# Nanobody design against a DUF5659 domain-containing protein from Arcobacteraceae

Target sequence: MNNKTTHLINILTQLLDGKKLSSIDIRASNSNQYFCTIKNNGIELIEVIKPNLTNRGYHLERRLNLSDDNLKKAKQYLDKLKGIV

Starting nanobody (binder), numbered sequentially along the chain: QVQLQESGGGLVQAGGSLRLSCTASGRTSTPSAYGWFRQAPGKEREFVATVDQKSNYTDYADSVKGRFTISRDNAKNTVYLQMNSLKPEDTAVYYCAAVDKDNDGSGDKEYYWGQGTQVTVSS

A model of the two together, with the target as the first chain:
């Protein structure tokens, strides 16, 4: 399992657990790319602008859209990612 | 290349209402999110409200919840802030912010800001 797949599994698992995430929560270079990959797989994310509490910058805070169809898509994608191993 | 222009600020009595507008122009895709921030004299810029591009999900600073409503019109590339029950402490320059649709944090300067509109609430 490569680093991209590992990050996607980690992010998607946390999103399905109802967590709000941003690039500052993911310890990987250019971590926003993983949110883009998730969206490109047909999974809808709610994205809003928030200030950084630890510094003066700003970030996109993401959480999973909780519609039944979207949750199903997210779970199916997660199962697919885990099956690559 | 994205330009944001705020309007609708002004002087209003405490308890009054104002509606701010912010229109995005220039070569751009629809922003992925909008926000309103404000800065009072001698203070740091603070978050006020934000809205998601697709789901209409919104969030607010605790100090404005129940009084302010953010909304957007994607066809017009416009975001609004309806401010009700205004208080003197709401006096500030209000700034509109937008995030480019392709913003994934790849290093481009992806946050766009307007020049600000003054809101003054007198008691």
């Amino acid at each position: 399992m490569n680093n991209k797949t590992t990050h996607l599994i980690n992010i998607l698992t946390q999103l399905l657990d109802g967590k709000k995430l941003s690039s500052i929560d993911i310890r990987a270079s250019n971590s926003n790319q993983y949110f883009c990959t998730i969206k490109n797989n047909g999974i809808e994310l709610i994205e809003v602008i928030k200030p950084n509490l630890t510094n003066r910058g700003y970030h996109l805070e993401r959480r999973l859209n909780l519609s039944d169809d979207n949750l199903k898509k997210a779970k199916q994608y997660l199962d697919k990612l885990k099956g690559i191993v | 290349q994205v330009q944001l222009q705020e309007s609708g600020g002004g002087l209003v009595q405490a308890g009054g209402s104002l509606r701010l507008s912010c229109t995005a122009s220039g070569r751009t895709s629809t922003p992925s999110a909008y926000g309103w921030f404000r800065q009072a004299p001698g203070k740091e810029r603070e978050f006020v409200a934000t809205v998601d591009q697709k789901s209409n999900y919104t969030d607010y600073a605790d100090s404005v919840k129940g009084r302010f409503t953010i909304s957007r019109d994607n066809a017009k590339n416009t975001v609004y802030l309806q401010m009700n029950s205004l208080k003197p402490e709401d006096t500030a320059v209000y700034y509109c912010a937008a995030v480019d649709k392709d913003n994934d944090g790849s290093g481009d300067k992806e946050y766009y800001w307007g020049q600000g509109t003054q809101v003054t609430v007198s008691s």

All structures and effects on binding described here were computed predictions, not measurements.

## 1. A33->T + S55->T

Binder A33 (CDR1) rested against target V48 and I49, while binder S55 (CDR2) grazed target I46. The predicted binding verdict on the pair was neutral, so the starting sequence remained the working design. T33 added a contact with target L60 and a hydrogen bond to the target's E47 backbone, and T55 settled against target E44 and I46. These extra contacts brought no clear net benefit.

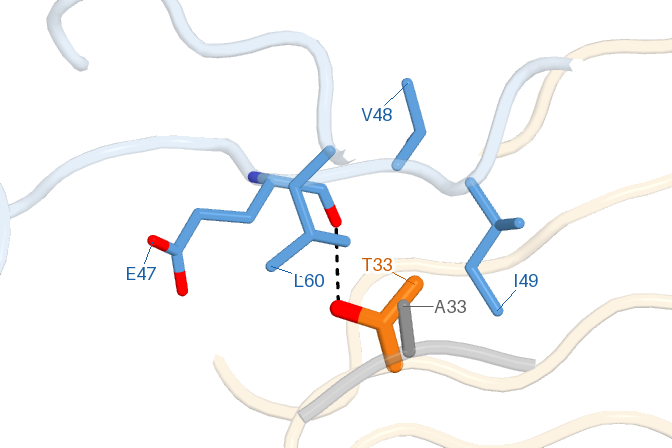
A33->T beside target E47, V48, I49 and L60, with the old side chain in gray, the new one in orange and target residues in blue. Throughout, dashed lines are the polar contacts of just the one model drawn; the discussion ignores those that don't recur across predictions.

## 2. S32->I + G107->A

Binder S32 (CDR1) brushed target E47 and L60, and binder G107 (CDR3) had no consistent partner. Together, the substitutions tightened the predicted grip, and this variant became the working design. I32 lay against target E47, while A107 just reached target N32. Added nonpolar surface or a less flexible CDR3 may have helped, but neither substitution was tested alone.

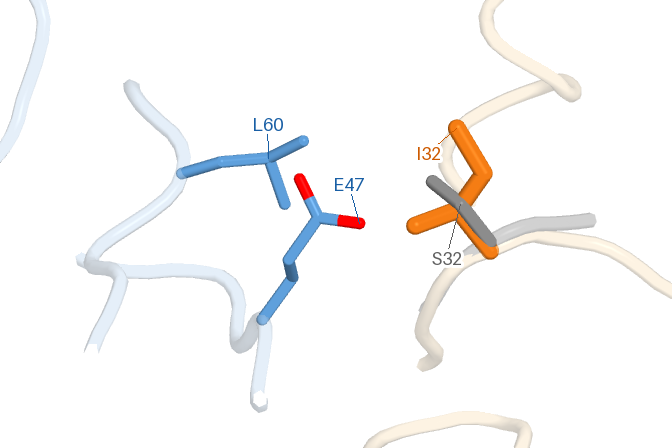
S32->I with target E47 and L60.

## 3. I32->H + Y57->I

Binder I32 contacted target E47. Binder Y57 (CDR2) covered target I46 and V48 and both touched and hydrogen-bonded to target R63. Compared with the working design, the variant ranked far lower for predicted binding and was dropped. It had no reliable placement on the target. Isoleucine probably could not replace the broad tyrosine ring, although the more polar histidine may also have contributed.

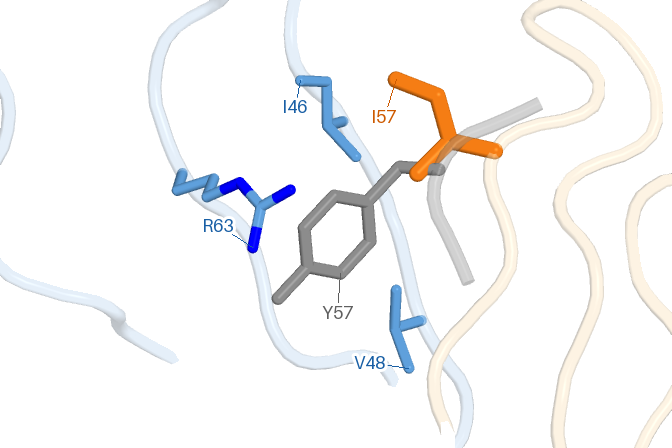
Y57->I with target I46, V48 and R63.

## 4. K54->R + A107->V

Binder K54 (CDR2) and A107 made only glancing contact with target E44 and N32, respectively. With both substitutions applied, predicted binding was roughly maintained, and the working design stood. R54 stayed marginal to target E44, and V107 had no regular contact. Elsewhere, binder D52 gained a hydrogen bond to the target's E47 backbone, while binder D102 approached that residue's like charge. Those effects may have offset each other.

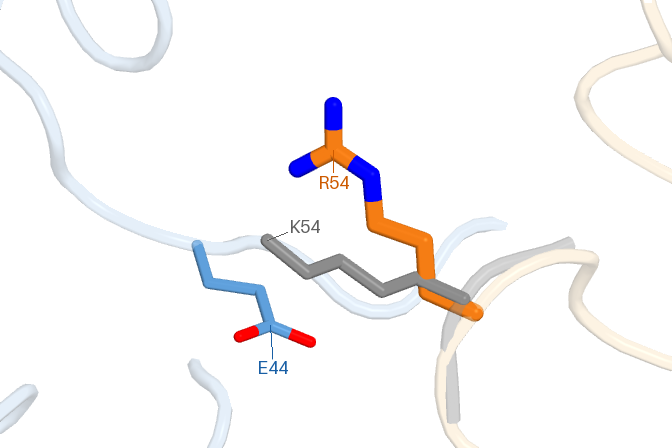
K54->R with target E44.

## 5. Y111->W

Binder Y111 (CDR3) sat against target I49, Y58 and H59 and hydrogen-bonded to the target's L60 backbone. The computed verdict on tryptophan was strongly unfavorable, and it was discarded. The complex could no longer be modelled with confidence. This single substitution suggested a close fit for tyrosine, since tryptophan is bulkier and lacks the hydroxyl that could reach the target backbone.

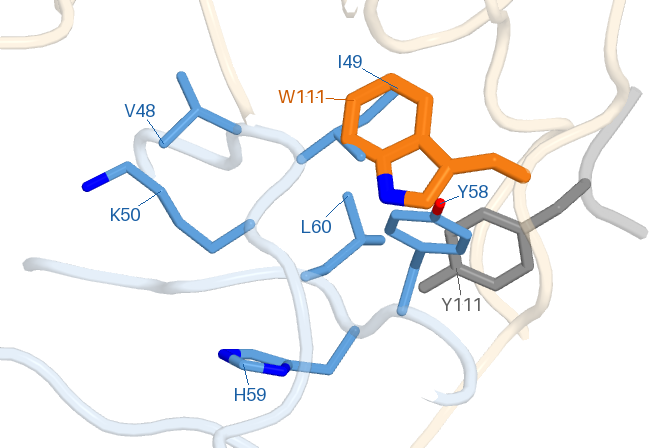
Y111->W laid onto the earlier design's pose, with target I49, Y58, H59 and L60.

## 6. I32->L + G105->E

Binder I32 leaned on target E47, and binder G105 (CDR3) skimmed target N30, N32 and Q33. The altered binder was predicted to hold the target more tightly and became the working design. L32 lightly touched target K39, E47 and L60, while E105 met C36 on a target helix. Binder Y57 lost its hydrogen bond to target R63. The new reach to the helix may have outweighed that loss, though the two substitutions were not separated.

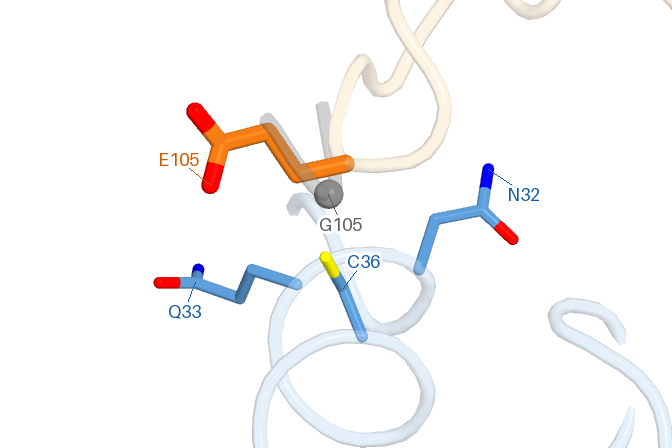
G105->E with target N32, Q33 and C36.

## 7. D52->P + A107->K

Binder D52 (CDR2) lay along target I46 and E47. Binder A107 by now touched target N30 and formed a backbone hydrogen bond with it. The variant fell far below the working design in predicted binding and was rejected. No dependable pose emerged. Proline may have distorted CDR2 beside the target strand, or lysine may have fitted poorly near target N30.

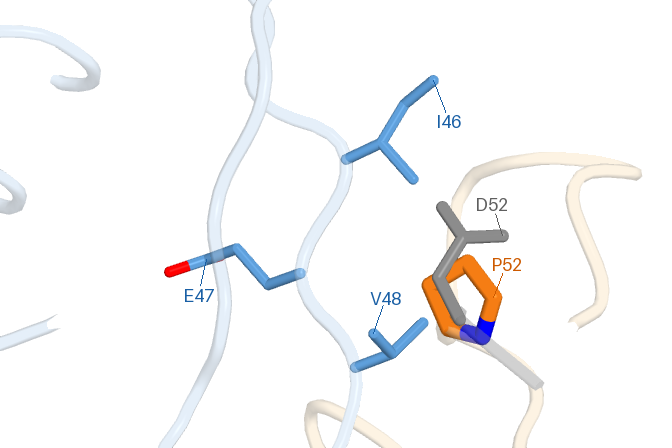
D52->P with target I46, E47 and V48.

## 8. T50->R + K54->V

Binder T50 (CDR2) touched target V48 and hydrogen-bonded to the target's I49 backbone, whereas binder K54 scarcely reached target E44. With these substitutions, expected binding was sharply reduced, and neither was kept. The binder's position became uncertain. Arginine was the likelier culprit, as it replaced a short hydrogen-bonding side chain with a long, charged one close to the strand, but valine could not be excluded.

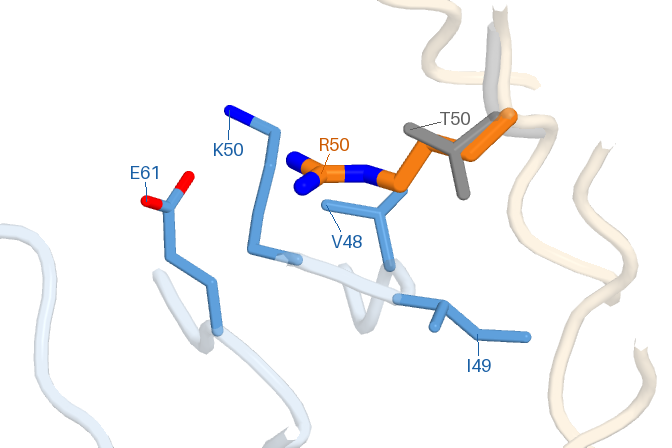
T50->R laid onto the earlier design's pose, with target V48, I49, K50 and E61.

## 9. Y57->F

In the working design, binder Y57 lay over target I46 and V48. The predicted verdict on removing its hydroxyl was neutral, and tyrosine was retained. F57 preserved both contacts and also touched target R63. The aromatic ring therefore appeared sufficient for this largely hydrophobic patch.

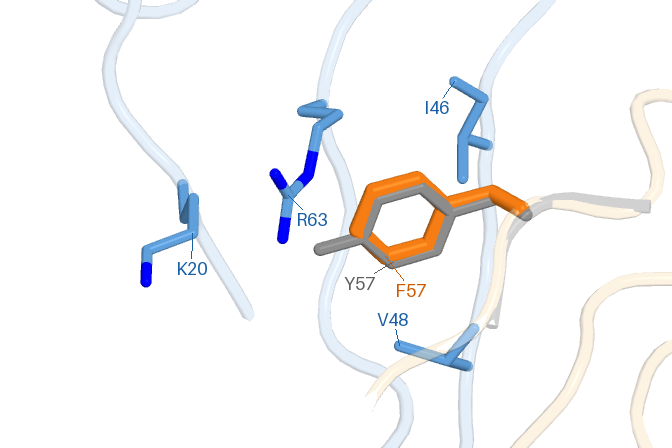
Y57->F with target K20, I46, V48 and R63.

## 10. K54->N

Binder K54 had only a faint contact with target E44. Replacing it with asparagine left the modelled grip about as it was, so the working design was unchanged. N54 was just as loosely associated with target E44. The positive charge apparently contributed little at this stage.

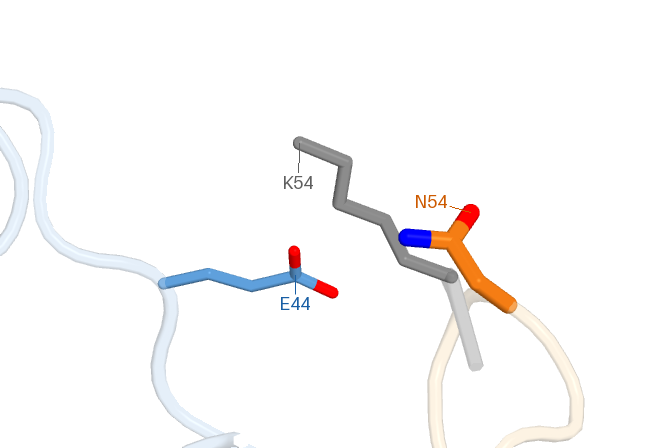
K54->N with target E44.

## 11. T50->K + Y57->I

Binder T50 contacted target V48 and the I49 backbone, and binder Y57 covered target I46 and V48. Against the working design, this variant ranked much lower for computed binding and was set aside. Its docking was unreliable. Crowding by a long cation at binder position 50 and loss of the ring at 57 were both plausible causes, echoing variants 8 and 3.

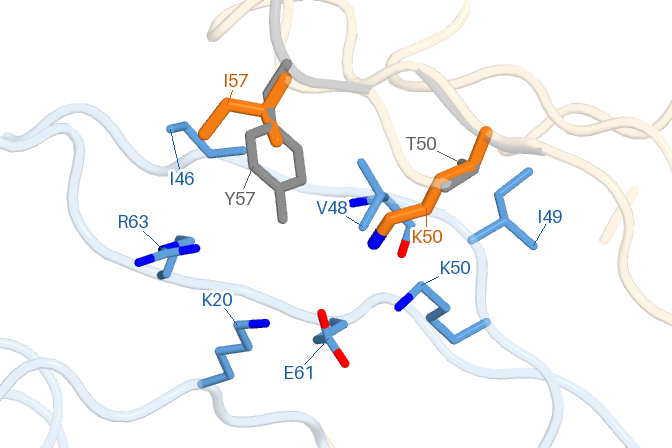
T50->K + Y57->I laid onto the earlier design's pose, with target I46, V48, I49, K50 and R63.

## 12. Y34->N + Y57->L

Binder Y34 (CDR1) grazed target I49, while binder Y57 rested on target I46 and V48. With the pair applied, predicted binding dropped steeply, and the variant was not adopted. No convincing complex was obtained. Leucine, like isoleucine, may have been a poor stand-in for a flat ring, but losing Y34 could also have unsettled CDR1.

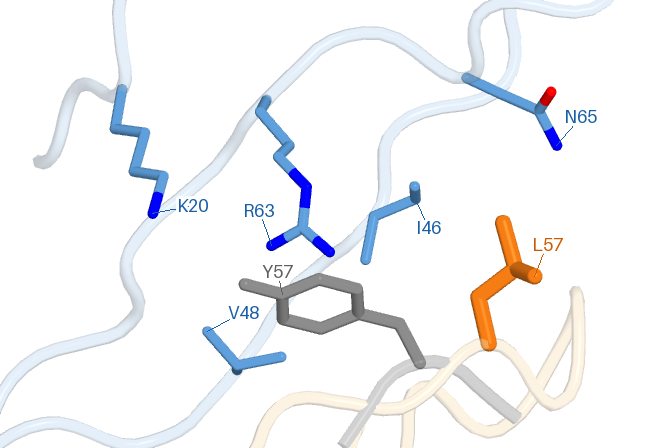
Y57->L with target I46, V48, R63 and N65.

## 13. S55->T + E105->D

Binder S55 lightly contacted target I46 and N65, and binder E105 lay against target C36. The computed verdict was unfavorable, and the working design stayed. T55 engaged target I46, D105 still reached target C36, and binder D52 gained a hydrogen bond to the target's E47 backbone. These contacts did not explain the decline. S55->T had been part of a neutral pair in variant 1, which pointed only weakly to the shorter aspartate.

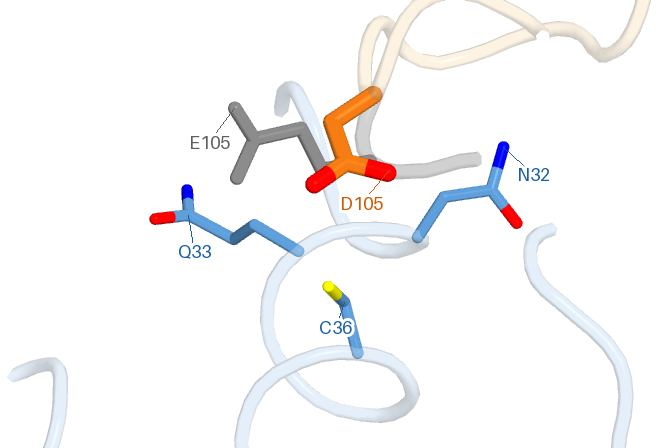
E105->D with target N32, Q33 and C36.

## 14. Y34->P

Binder Y34 had only slight contact with target I49. Proline loosened the predicted grip and was not carried forward. P34 still brushed target I49, but binder A33 lost target V48 and I49, and framework F47 lost target K50. This happened despite new hydrogen bonds from binder D52 to the target's E47 backbone and binder Y57 to target R63, plus a contact between binder K101 and target E47. Proline probably reshaped CDR1 at the expense of central packing.

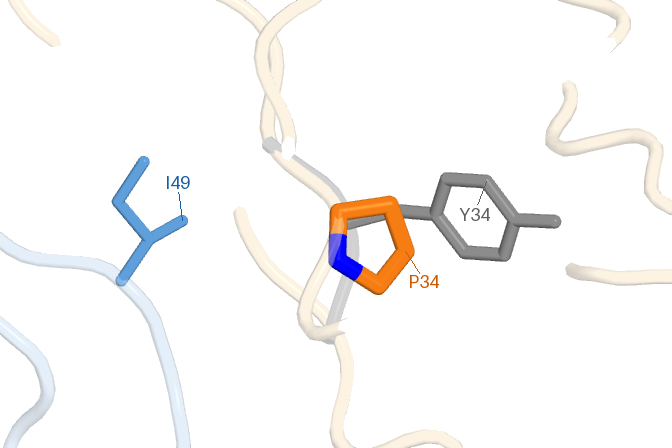
Y34->P with target I49.

## 15. A33->S

Binder A33 sat against target V48 and I49. The serine variant ranked above the working design for predicted binding and replaced it. S33 kept both contacts and added a hydrogen bond to the target's I49 backbone. Binder T50 also gained contact with target K50, and binder K54 formed a salt bridge with target E44. The small hydroxyl side chain seemed well placed for the strand, whereas the branched threonine in variant 1 had bonded to target E47 instead.

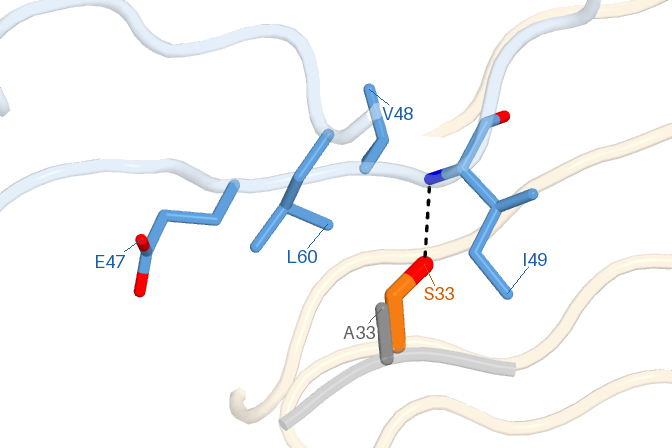
A33->S with target E47, V48, I49 and L60.

## 16. S33->R + E105->Q

Binder S33 touched target V48 and I49 and bonded to the latter's backbone. Binder E105 now only skimmed target Q33, C36 and N40. With both replaced, expected binding was greatly reduced, and the variant was dropped. It could not be placed with confidence. Arginine was probably too large for a site that had accepted alanine, serine and threonine, though the lost negative charge at binder position 105 may also have mattered.

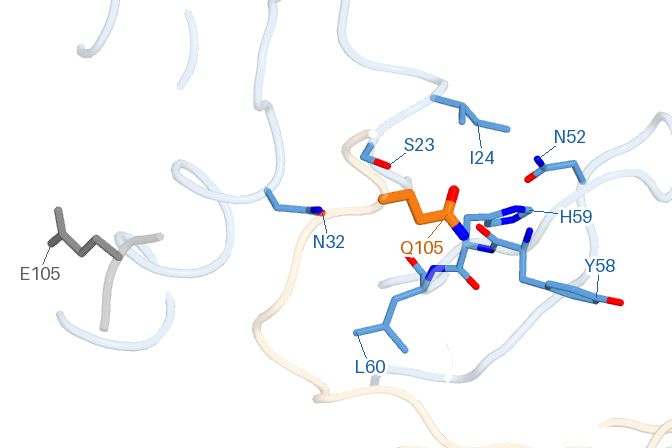
E105->Q laid onto the earlier design's pose, with target N32, Y58, H59 and L60 among the residues drawn.

## Final design and target preferences

The best design was variant 15, carrying S32->L + A33->S + G105->E + G107->A relative to the start. Its predicted binding was far better than the starting nanobody's, and its modelled interface was moderately confident.

Final sequence: QVQLQESGGGLVQAGGSLRLSCTASGRTSTPLSYGWFRQAPGKEREFVATVDQKSNYTDYADSVKGRFTISRDNAKNTVYLQMNSLKPEDTAVYYCAAVDKDNDESADKEYYWGQGTQVTVSS

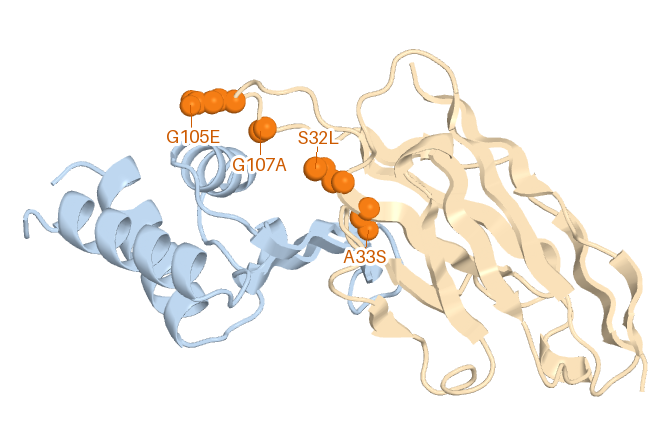
The final complex, with the target in pale blue, the binder in pale orange and side chains that differ from the start as orange spheres.

The predictions favored a binder that covered the target strand from I46 to P51 and the neighboring Y58 to L60. Small hydroxyl side chains, binder S33 and T50, hydrogen-bonded to the target's I49 backbone. Binder position 57 suited tyrosine or phenylalanine over target I46 and V48, while position 111 favored tyrosine against target I49, Y58, H59 and L60. Binder F37, F47, V99 and W113 supplied further packing, and binder D59 formed a salt bridge with target K50, although none of these was varied.

At the edges, the predictions favored binder L32, E105 and A107, each introduced as part of a pair. Binder position 54 tolerated lysine, arginine or asparagine.

The clearest substitutions to avoid were tryptophan at binder position 111 and proline at 34. Evidence from pairs also argued against long cations at binder positions 33 and 50, aliphatic residues at 57, and proline at 52 combined with lysine at 107.